Designing an antibody Fv against a DUF4258 protein

The target is a DUF4258 domain-containing protein from Pseudomonadota: MIRYDTHAEFQIVRRGIPLAWVEETLASPDETEVKDSKRSFLKCYTERGKMLRVVVRESDPRYVITAYFDRRKPCA

The starting Fv, with VH and VL each numbered sequentially: VH: EVQLQESGPGLVKPSQSLSLTCTVTGYSITSEAEWNWLRQLPGNKLEWMGYIDYLGVTEYNPSLKRRISITRDTSKNQFFLQLNSVTTEDTATYYCARLIKSNGILEAYWGQGTSVTVSS VL: DIQMTQTTSSLSASLGDRVTISCRASQDINKRLNWYQQKPDGTVKLLIYYADKLFSGVPSRFSGSGSGTDYSLTISNLDQDDIATYFCQQLQRNPVTFGGGTKLEIK

Predicted starting complex, target first:
Amino acid sequence: MIRYDTHAEFQIVRRGIPLAWVEETLASPDETEVKDSKRSFLKCYTERGKMLRVVVRESDPRYVITAYFDRRKPCA
Amino acid sequence: EVQLQESGPGLVKPSQSLSLTCTVTGYSITSEAEWNWLRQLPGNKLEWMGYIDYLGVTEYNPSLKRRISITRDTSKNQFFLQLNSVTTEDTATYYCARLIKSNGILEAYWGQGTSVTVSS
Amino acid sequence: DIQMTQTTSSLSASLGDRVTISCRASQDINKRLNWYQQKPDGTVKLLIYYADKLFSGVPSRFSGSGSGTDYSLTISNLDQDDIATYFCQQLQRNPVTFGGGTKLEIK
């Protein structure tokens, strides 16, 4: 079961990111990355032309810290 | 209680970059919040420019396209605006603000505002 | 983008009057609406947040109401200190947007 940090779900919804896309990205990422004790799952969404980045706890990849479209990562 | 204060040059020439600093006291910019830049254009038009949040994630108003950059220095508890390729249409009063803090709390605090003129 | 409309751009009233300033959103904003007072010197202060919650230190003669797309600010017992421009702001969806403002004058 995916859980969201206290502020995360509010931010994600305000950014116009469907929560279903957060779930899809965690389940079927195009790319993963580990940095600063956080893990990122990335997936291309052609509707936005950018990679959605979902940041989770490294120790618990079902705990979402935040999600946003990464301007520096266009869909390849 | 949180206080915000804008600083920077009041006059910028067209085609150059506008750079402003917001100094925050009474609240850490790494605590859950969103740290915003706004401006008031002629005719009372308030425009949200974007924010940098407590994790360093930025969100920008699409109207500013790729001209805007918001950054921060957590050791100084400051965040910054850079607006590139300015024109006279960028003449405005600029504000920094914390509009939202943890868990979507909408208790907003604004800086006093700083006037910026873009002119030859 | 969510458009915020304040159809009254200026409003003239007498000391002690009660006035209501309206704000309409182009879509449901789920009460994520702030009211601000901007004094002539440019200072911006929060009056009402979450559509109807009075911010700390704001006199109780200010009140907010509304839901969905239609919101209003009521100022009772108008005081000289209330000469200002009043803005609504939605925080439901980025980009954050503002109404055009309503300038209040005391005659």
């Amino acid at each position: 079961m995916i859980r969201y940090d206290t502020h995360a779900e509010f931010q994600i919804v305000r950014r116009g990111i469907p929560l279903a896309w957060v779930e899809e990205t965690l389940a079927s990422p195009d790319e993963t990355e580990v940095k600063d004790s956080k893990r990122s799952f990335l997936k291309c969404y052609t509707e936005r032309g950018k990679m959605l980045r979902v940041v989770v706890r490294e120790s618990d990849p079902r705990y979402v810290i935040t999600a946003y479209f990464d301007r520096r990562k266009p869909c390849a | 209680e949180v206080q915000l204060q804008e600083s920077g040059p009041g006059l910028v020439k067209p085609s150059q970059s506008l750079s402003l600093t917001c100094t925050v006291t009474g609240y850490s910019i790494t605590s859950e919040a969103e740290w915003n830049w706004l401006r008031q254009l002629p005719g009372n038009k308030l425009e949200w420019m974007g924010y940098i949040d407590y994790l360093g994630v930025t969100e920008y108003n699409p109207s500013l396209k790729r001209r805007i950059s918001i950054t921060r220095d957590t050791s100084k508890n400051q965040f910054f605006l850079q607006l590139n390729s300015v024109t006279t249409e960028d003449t405005a009063t600029y504000y920094c603000a914390r509009l939202i803090k943890s868990n979507g709390i909408l208790e907003a605090y604004w800086g006093q505002g700083t006037s910026v003129t873009v002119s030859s | 983008d969510i458009q915020m409309t304040q159809t009254t751009s200026s409003l003239s009233a007498s000391l002690g009057d009660r006035v209501t300033i309206s704000c309409r959103a182009s879509q449901d904003i789920n009460k994520r609406l702030n009211w601000y007072q901007q004094k002539p010197d440019g200072t911006v202060k929060l009056l009402i947040y979450y559509a109807d919650k009075l911010f700390s230190g704001v006199p109780s003669r200010f009140s907010g109401s509304g839901s969905g797309t239609d919101y209003s600010l009521t100022i009772s017992n108008l005081d000289q200190d209330d000469i200002a421009t009043y803005f609504c702001q939605q925080l439901q969806r980025n980009p954050v947007t503002f109404g055009g403002g309503t300038k209040l004058e005391i005659k």

Every structure and effect described here comes from computational prediction, not measurement.

1. How would you describe the predicted impact of VH Y54D + VL N94Y on binding? Strongly negative, most likely. In the starting design, our first template, VL Asn94 hydrogen-bonds to target Arg14, while VH Tyr54 only grazes target Asp5, His7 and Gln11. The variant cannot be placed reliably on the target. An aspartate near Asp5 or a bulky ring beside Arg14 could be responsible.

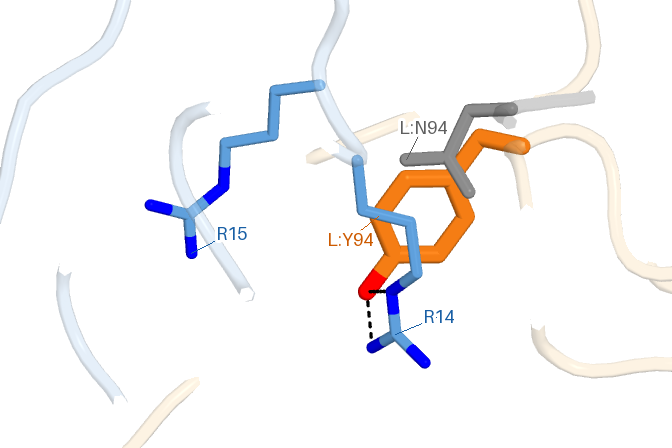
VL N94Y near target Arg14 and Arg15, with the old side chain gray, the new one orange and target residues blue. Here and below, any dashes link polar atoms that lie close in one sampled model; the discussion ignores those that don't recur across predictions.

2. Does the VH Y51L + V57T variant represent an improvement in predicted binding? No, a regression. VH Tyr51 hydrogen-bonds to target Arg15, whereas leucine has no hydroxyl to offer and merely brushes target Arg14. VH Thr57 lies against target Tyr68 as valine does, but brings a polar group to that ring. Either edit could contribute.

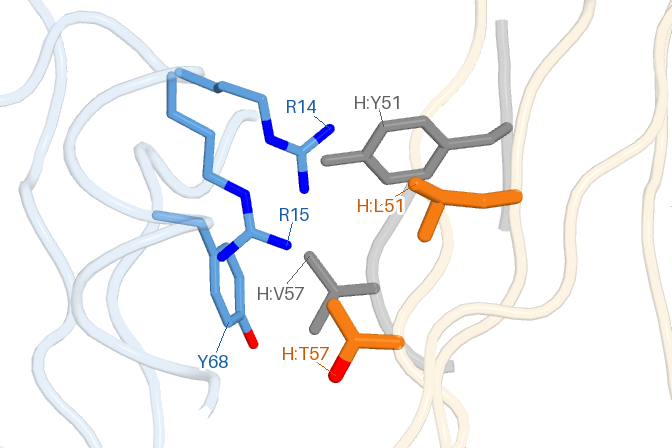
VH Y51L + V57T with target Arg14, Arg15 and Tyr68.

3. Would VH K101Y hurt how this binder sticks to the target? No, it is predicted to help. The lysine hardly reaches target His7. Tyrosine rests against target Thr6 and Phe10, and its backbone hydrogen-bonds to His7. An aromatic neighbour probably suits Phe10 well enough to outweigh a lost hydrogen bond between VL Asn94 and target Arg14. This variant becomes the template.

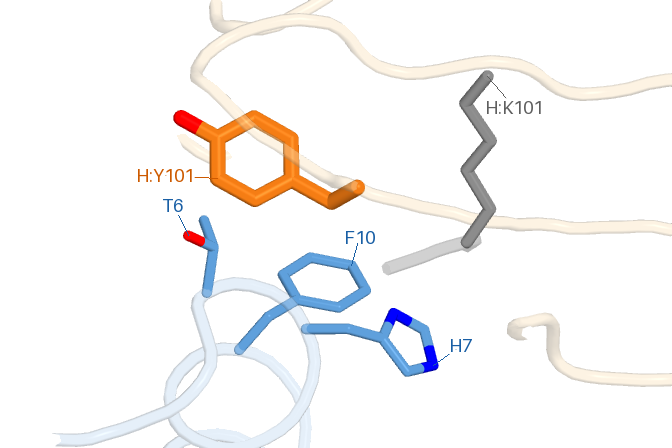
VH K101Y with target Thr6, His7 and Phe10, the old binder laid onto the new pose.

4. Does the VH E32K + N103D variant outperform the template at binding? Yes, it is predicted to. VH Glu32 sits close to the like charge of target Asp5; lysine forms a salt bridge there and still leans on target His7. VH Asp103 gains a backbone hydrogen bond to target Thr6. Turning repulsion into attraction is an appealing explanation, though the edits share the credit. Both enter the template.

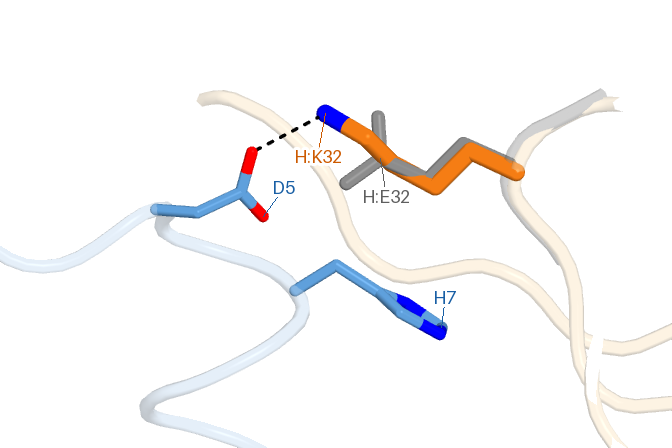
VH E32K with target Asp5 and His7.

5. Does predicted binding rise after VH D53N? No, it falls sharply. VH Asp53 hydrogen-bonds to target Gln11 and forms a salt bridge with target Arg15. Asparagine, similar in shape but neutral, keeps only a faint contact with Arg15. The negative charge appears to be what matters.

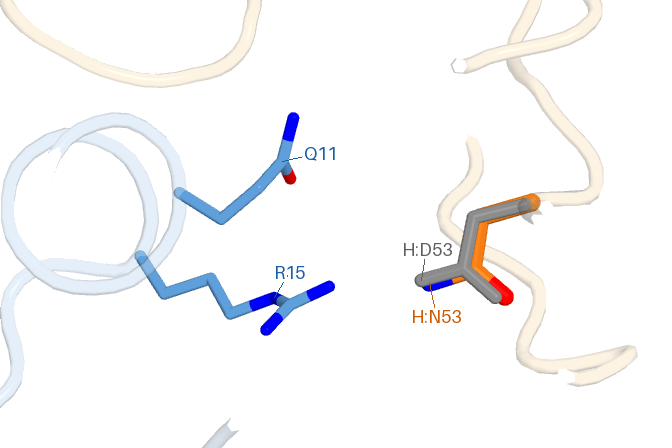
VH D53N with target Gln11 and Arg15.

6. With VL R32V + R93Q, the binder no longer binds as well as the template: true or false? True, it is expected to bind less well. VL Arg93 hydrogen-bonds to the backbone of target Val13 and lies along target Arg14 and Gly16, while the shorter glutamine only skims Arg14. VL Val32 gains contact with target Phe10, but VH Leu99 loses its own. Losing arginine's reach is a plausible cause, though not an isolated one.

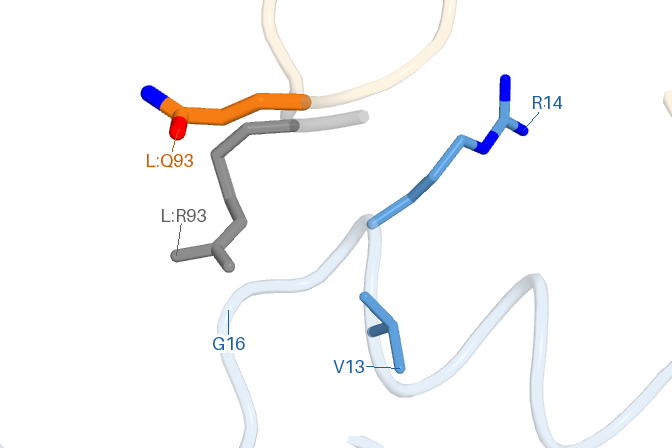
VL R93Q with target Val13, Arg14 and Gly16.

7. How would you describe the predicted impact of VH A33G? Negligible, most likely. Alanine and glycine alike sit at the fringe of target His7, so the methyl group seems to add little. The backbone-to-backbone hydrogen bond between VH Tyr101 and His7 disappears without evident cost. The template keeps alanine.

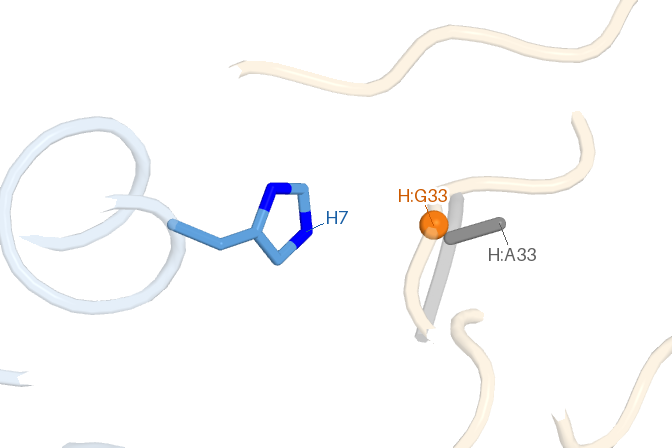
VH A33G with target His7.

8. Does the VH Y101F variant represent an improvement? No; predicted binding is neither better nor worse. Phenylalanine still rests against target Phe10 and keeps a backbone hydrogen bond to target His7, although the backbone-to-backbone one goes. The hydroxyl therefore looks dispensable as long as the ring remains. Tyrosine stays in the template.

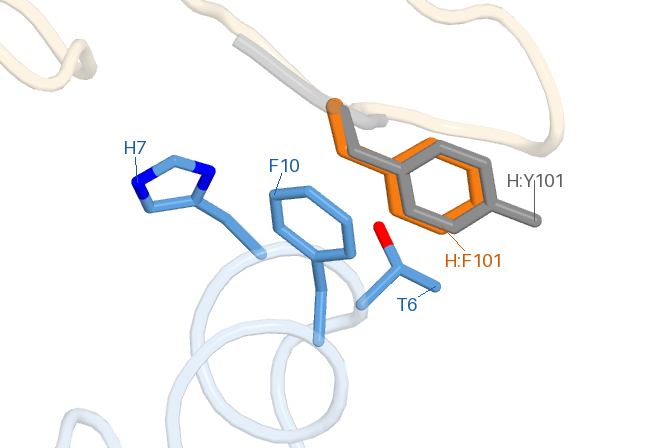
VH Y101F with target Thr6, His7 and Phe10.

9. Would VH D53A hurt how this binder sticks to the target? Yes, it is predicted to hurt badly. Alanine can make neither the hydrogen bond to target Gln11 nor the salt bridge to target Arg15, and VH Leu55 also slips off target Thr66. Together with the asparagine result, this points to a need for the carboxylate.

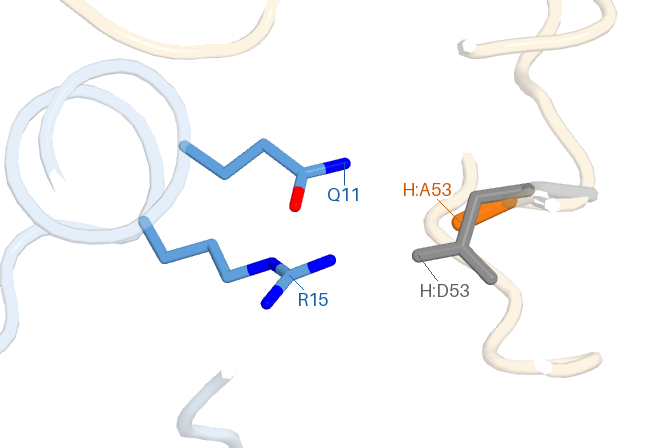
VH D53A with target Gln11 and Arg15.

10. Does the VH L55Y + E59D variant outperform the template? No, it is predicted to underperform. VH Leu55 sits against target Thr66, and tyrosine extends that contact to target Lys38 and Ile65. VH Asp59 preserves glutamate's salt bridge with target Arg15. VH Asp103 loses its hydrogen bond to target Thr6, but the contacts at the edited positions do not explain the decline.

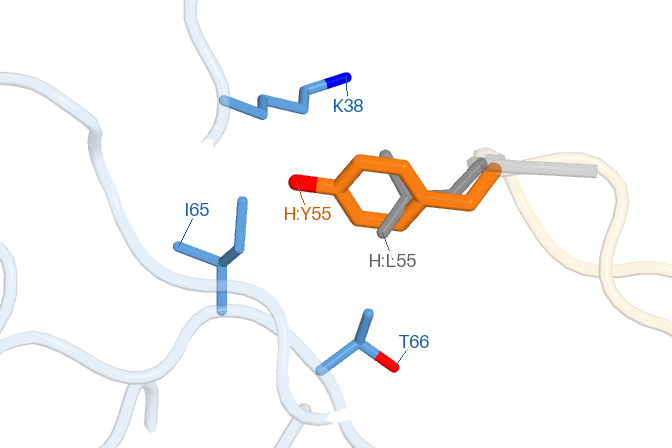
VH L55Y with target Lys38, Ile65 and Thr66.

11. Does predicted binding rise after VH K32A? No, it falls steeply. Alanine gives up the salt bridge with target Asp5 and the contact with target His7. Since it carries no charge to repel Asp5, the drop suggests that lysine contributes actively, beyond simply replacing the original glutamate.

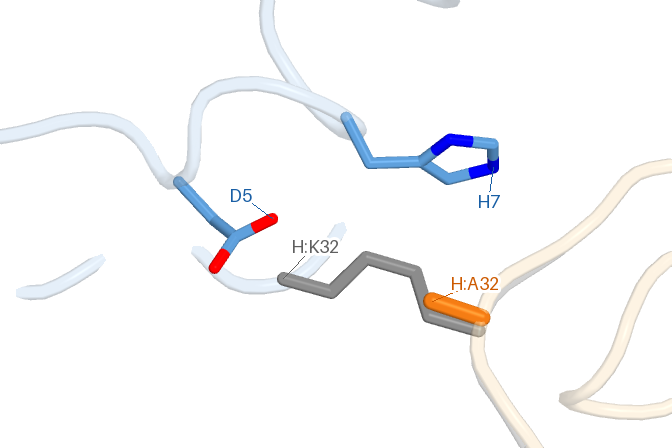
VH K32A with target Asp5 and His7.

12. With VH V57T alone, the binder no longer binds as well as the template: true or false? True, it is modelled to bind less well. Threonine still meets target Tyr68, but swaps a methyl for a hydroxyl, and neighbouring VH Thr58 loses its backbone hydrogen bond to target Arg71. Tyr68 seems to prefer a nonpolar partner, which may also account for some of the decline in variant 2.

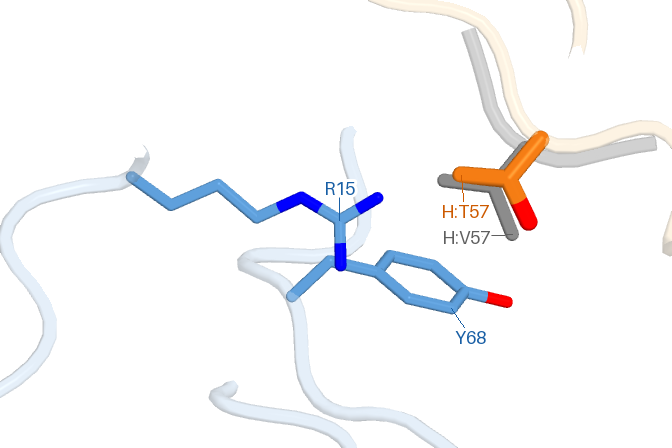
VH V57T with target Arg15 and Tyr68.

13. How would you describe the predicted impact of VH S102P + VL R93K? Very negative, most likely. VL Lys93 keeps the charge but loses arginine's hold on target Val13 and Gly16, and scarcely meets Arg14. VH Pro102 drops serine's light contact with target Thr6, and the flanking VH Tyr101 and Asp103 lose their hydrogen bonds to target His7 and Thr6. Proline may distort the loop, though either edit could be costly.

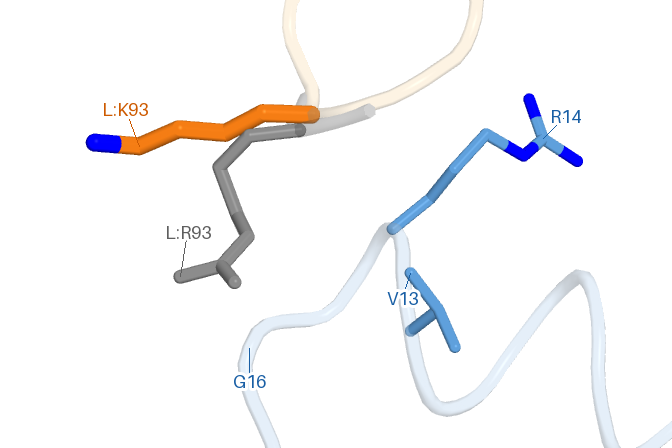
VL R93K with target Val13, Arg14 and Gly16.

14. Does the VH Y51I + L55A variant represent an improvement in predicted binding? No, a large regression. Neither new side chain holds a steady contact, so the hydrogen bond to target Arg15 and the packing against target Thr66 both go. VH Asp53 also lets go of target Gln11. The original residues may help support this polar network, but their roles cannot be separated here.

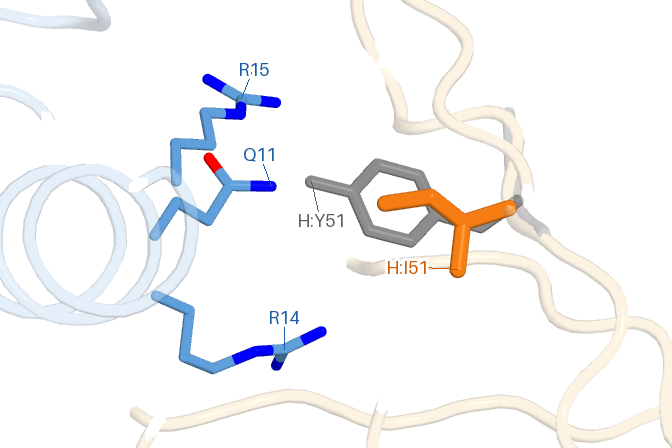
VH Y51I with target Gln11, Arg14 and Arg15.

15. Would VH T58Y hurt how this binder sticks to the target? No, the prediction shows no real effect. The backbone hydrogen bond to target Arg71 survives, while threonine's side-chain hydrogen bond gives way to ring contact, and VH Glu59 gains a salt bridge with Arg71. These changes seem to balance, and the template keeps threonine.

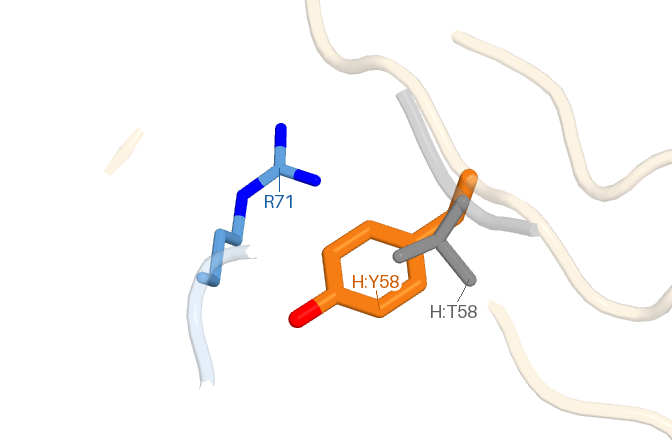
VH T58Y with target Arg71.

16. Does the VH Y101I variant outperform the template? No, it is predicted to underperform. Like phenylalanine, isoleucine touches target Phe10 and keeps a backbone hydrogen bond to target His7. However, VH Glu34 loses contact with His7, and VH Asp103 its bond to target Thr6. A flat ring probably fits here better than a branched side chain does.

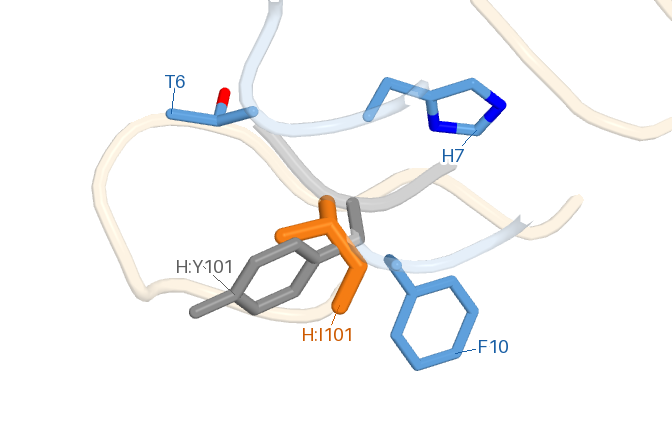
VH Y101I with target Thr6, His7 and Phe10.

17. Does predicted binding rise after VH L55Y alone? No, it falls a long way. Tyrosine again spreads from target Thr66 to Lys38 and Ile65, and the contacts offer no clear reason for the loss. Touching more of the target need not mean fitting it better. This edit could explain the decline in variant 10 without any harm from VH E59D.

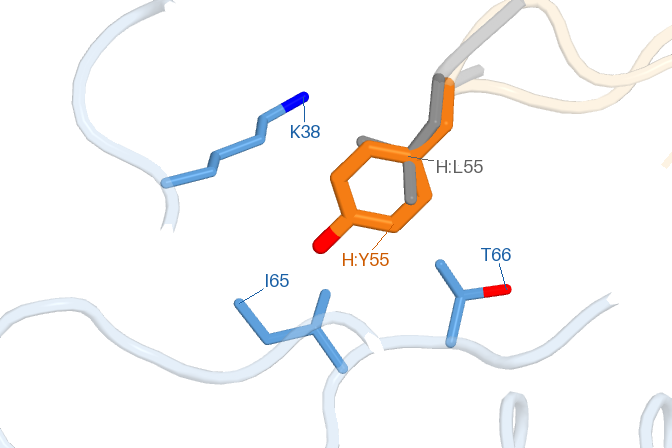
VH L55Y with target Lys38, Ile65 and Thr66.

18. With VH S102D + VL V96T, the binder no longer binds as well as the template: true or false? True, it is expected to bind far less well. VH Asp102 gains a hydrogen bond to target Thr6, but VH Asp103 loses its own, and VH Leu99 leaves target Phe10. VL Thr96 drops valine's slight contact with target Arg14. Adjacent aspartates may unsettle the VH loop, although the VL edit cannot be excluded.

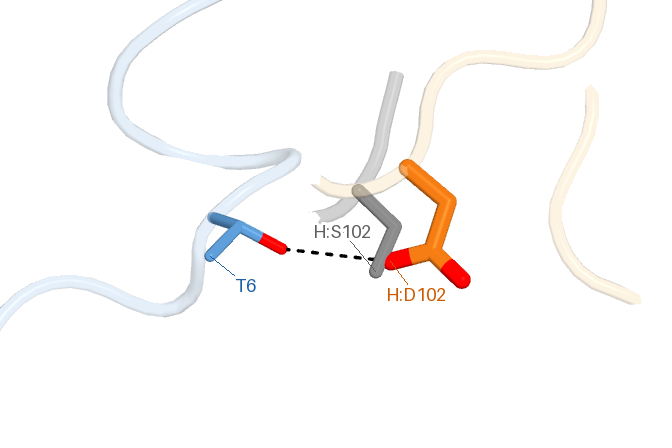
VH S102D with target Thr6.

The best design overall is variant 4, which carries VH E32K + K101Y + N103D. Its modelled interface is confident, and it is predicted to bind far better than the start: VH: EVQLQESGPGLVKPSQSLSLTCTVTGYSITSKAEWNWLRQLPGNKLEWMGYIDYLGVTEYNPSLKRRISITRDTSKNQFFLQLNSVTTEDTATYYCARLIYSDGILEAYWGQGTSVTVSS VL: DIQMTQTTSSLSASLGDRVTISCRASQDINKRLNWYQQKPDGTVKLLIYYADKLFSGVPSRFSGSGSGTDYSLTISNLDQDDIATYFCQQLQRNPVTFGGGTKLEIK

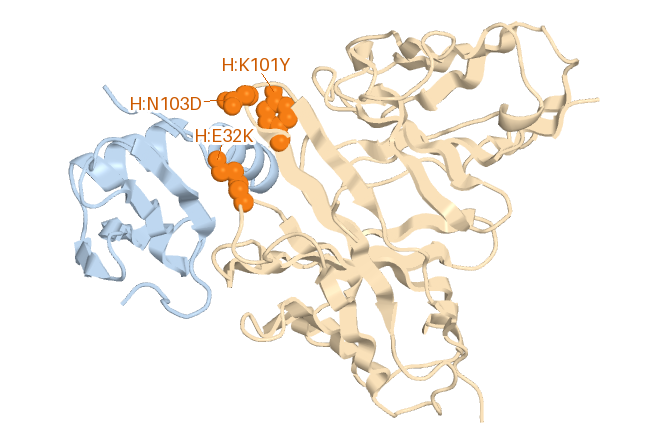
The final complex, with the target pale blue, the binder pale orange and side chains that differ from the start as orange spheres.

So what does this target want? The predictions favor charges that complement its own: lysine at VH 32 facing target Asp5, and aspartate at VH 53 facing target Gln11 and Arg15. The favored design also surrounds Arg15 with VH Tyr51 and Glu59, and holds target Arg14 with VH Glu34, VL Asn94 and VL Arg93, though these are not tested singly.

For packing, the predictions favor an aromatic ring at VH 101 against target Phe10, with backbone hydrogen bonds from that loop to target His7 and Thr6. They also favor nonpolar valine at VH 57 against target Tyr68, and leucine at VH 55 against target Thr66. VH 33 tolerates glycine, and VH 58 tolerates tyrosine.

They argue against removing the charge at VH 32 or 53, and against tyrosine at VH 55, threonine at VH 57 or isoleucine at VH 101. Replacing VH Tyr51, VH Ser102 or VL Arg93 also looks risky, as does VH Y54D + VL N94Y, but that evidence comes only from paired edits.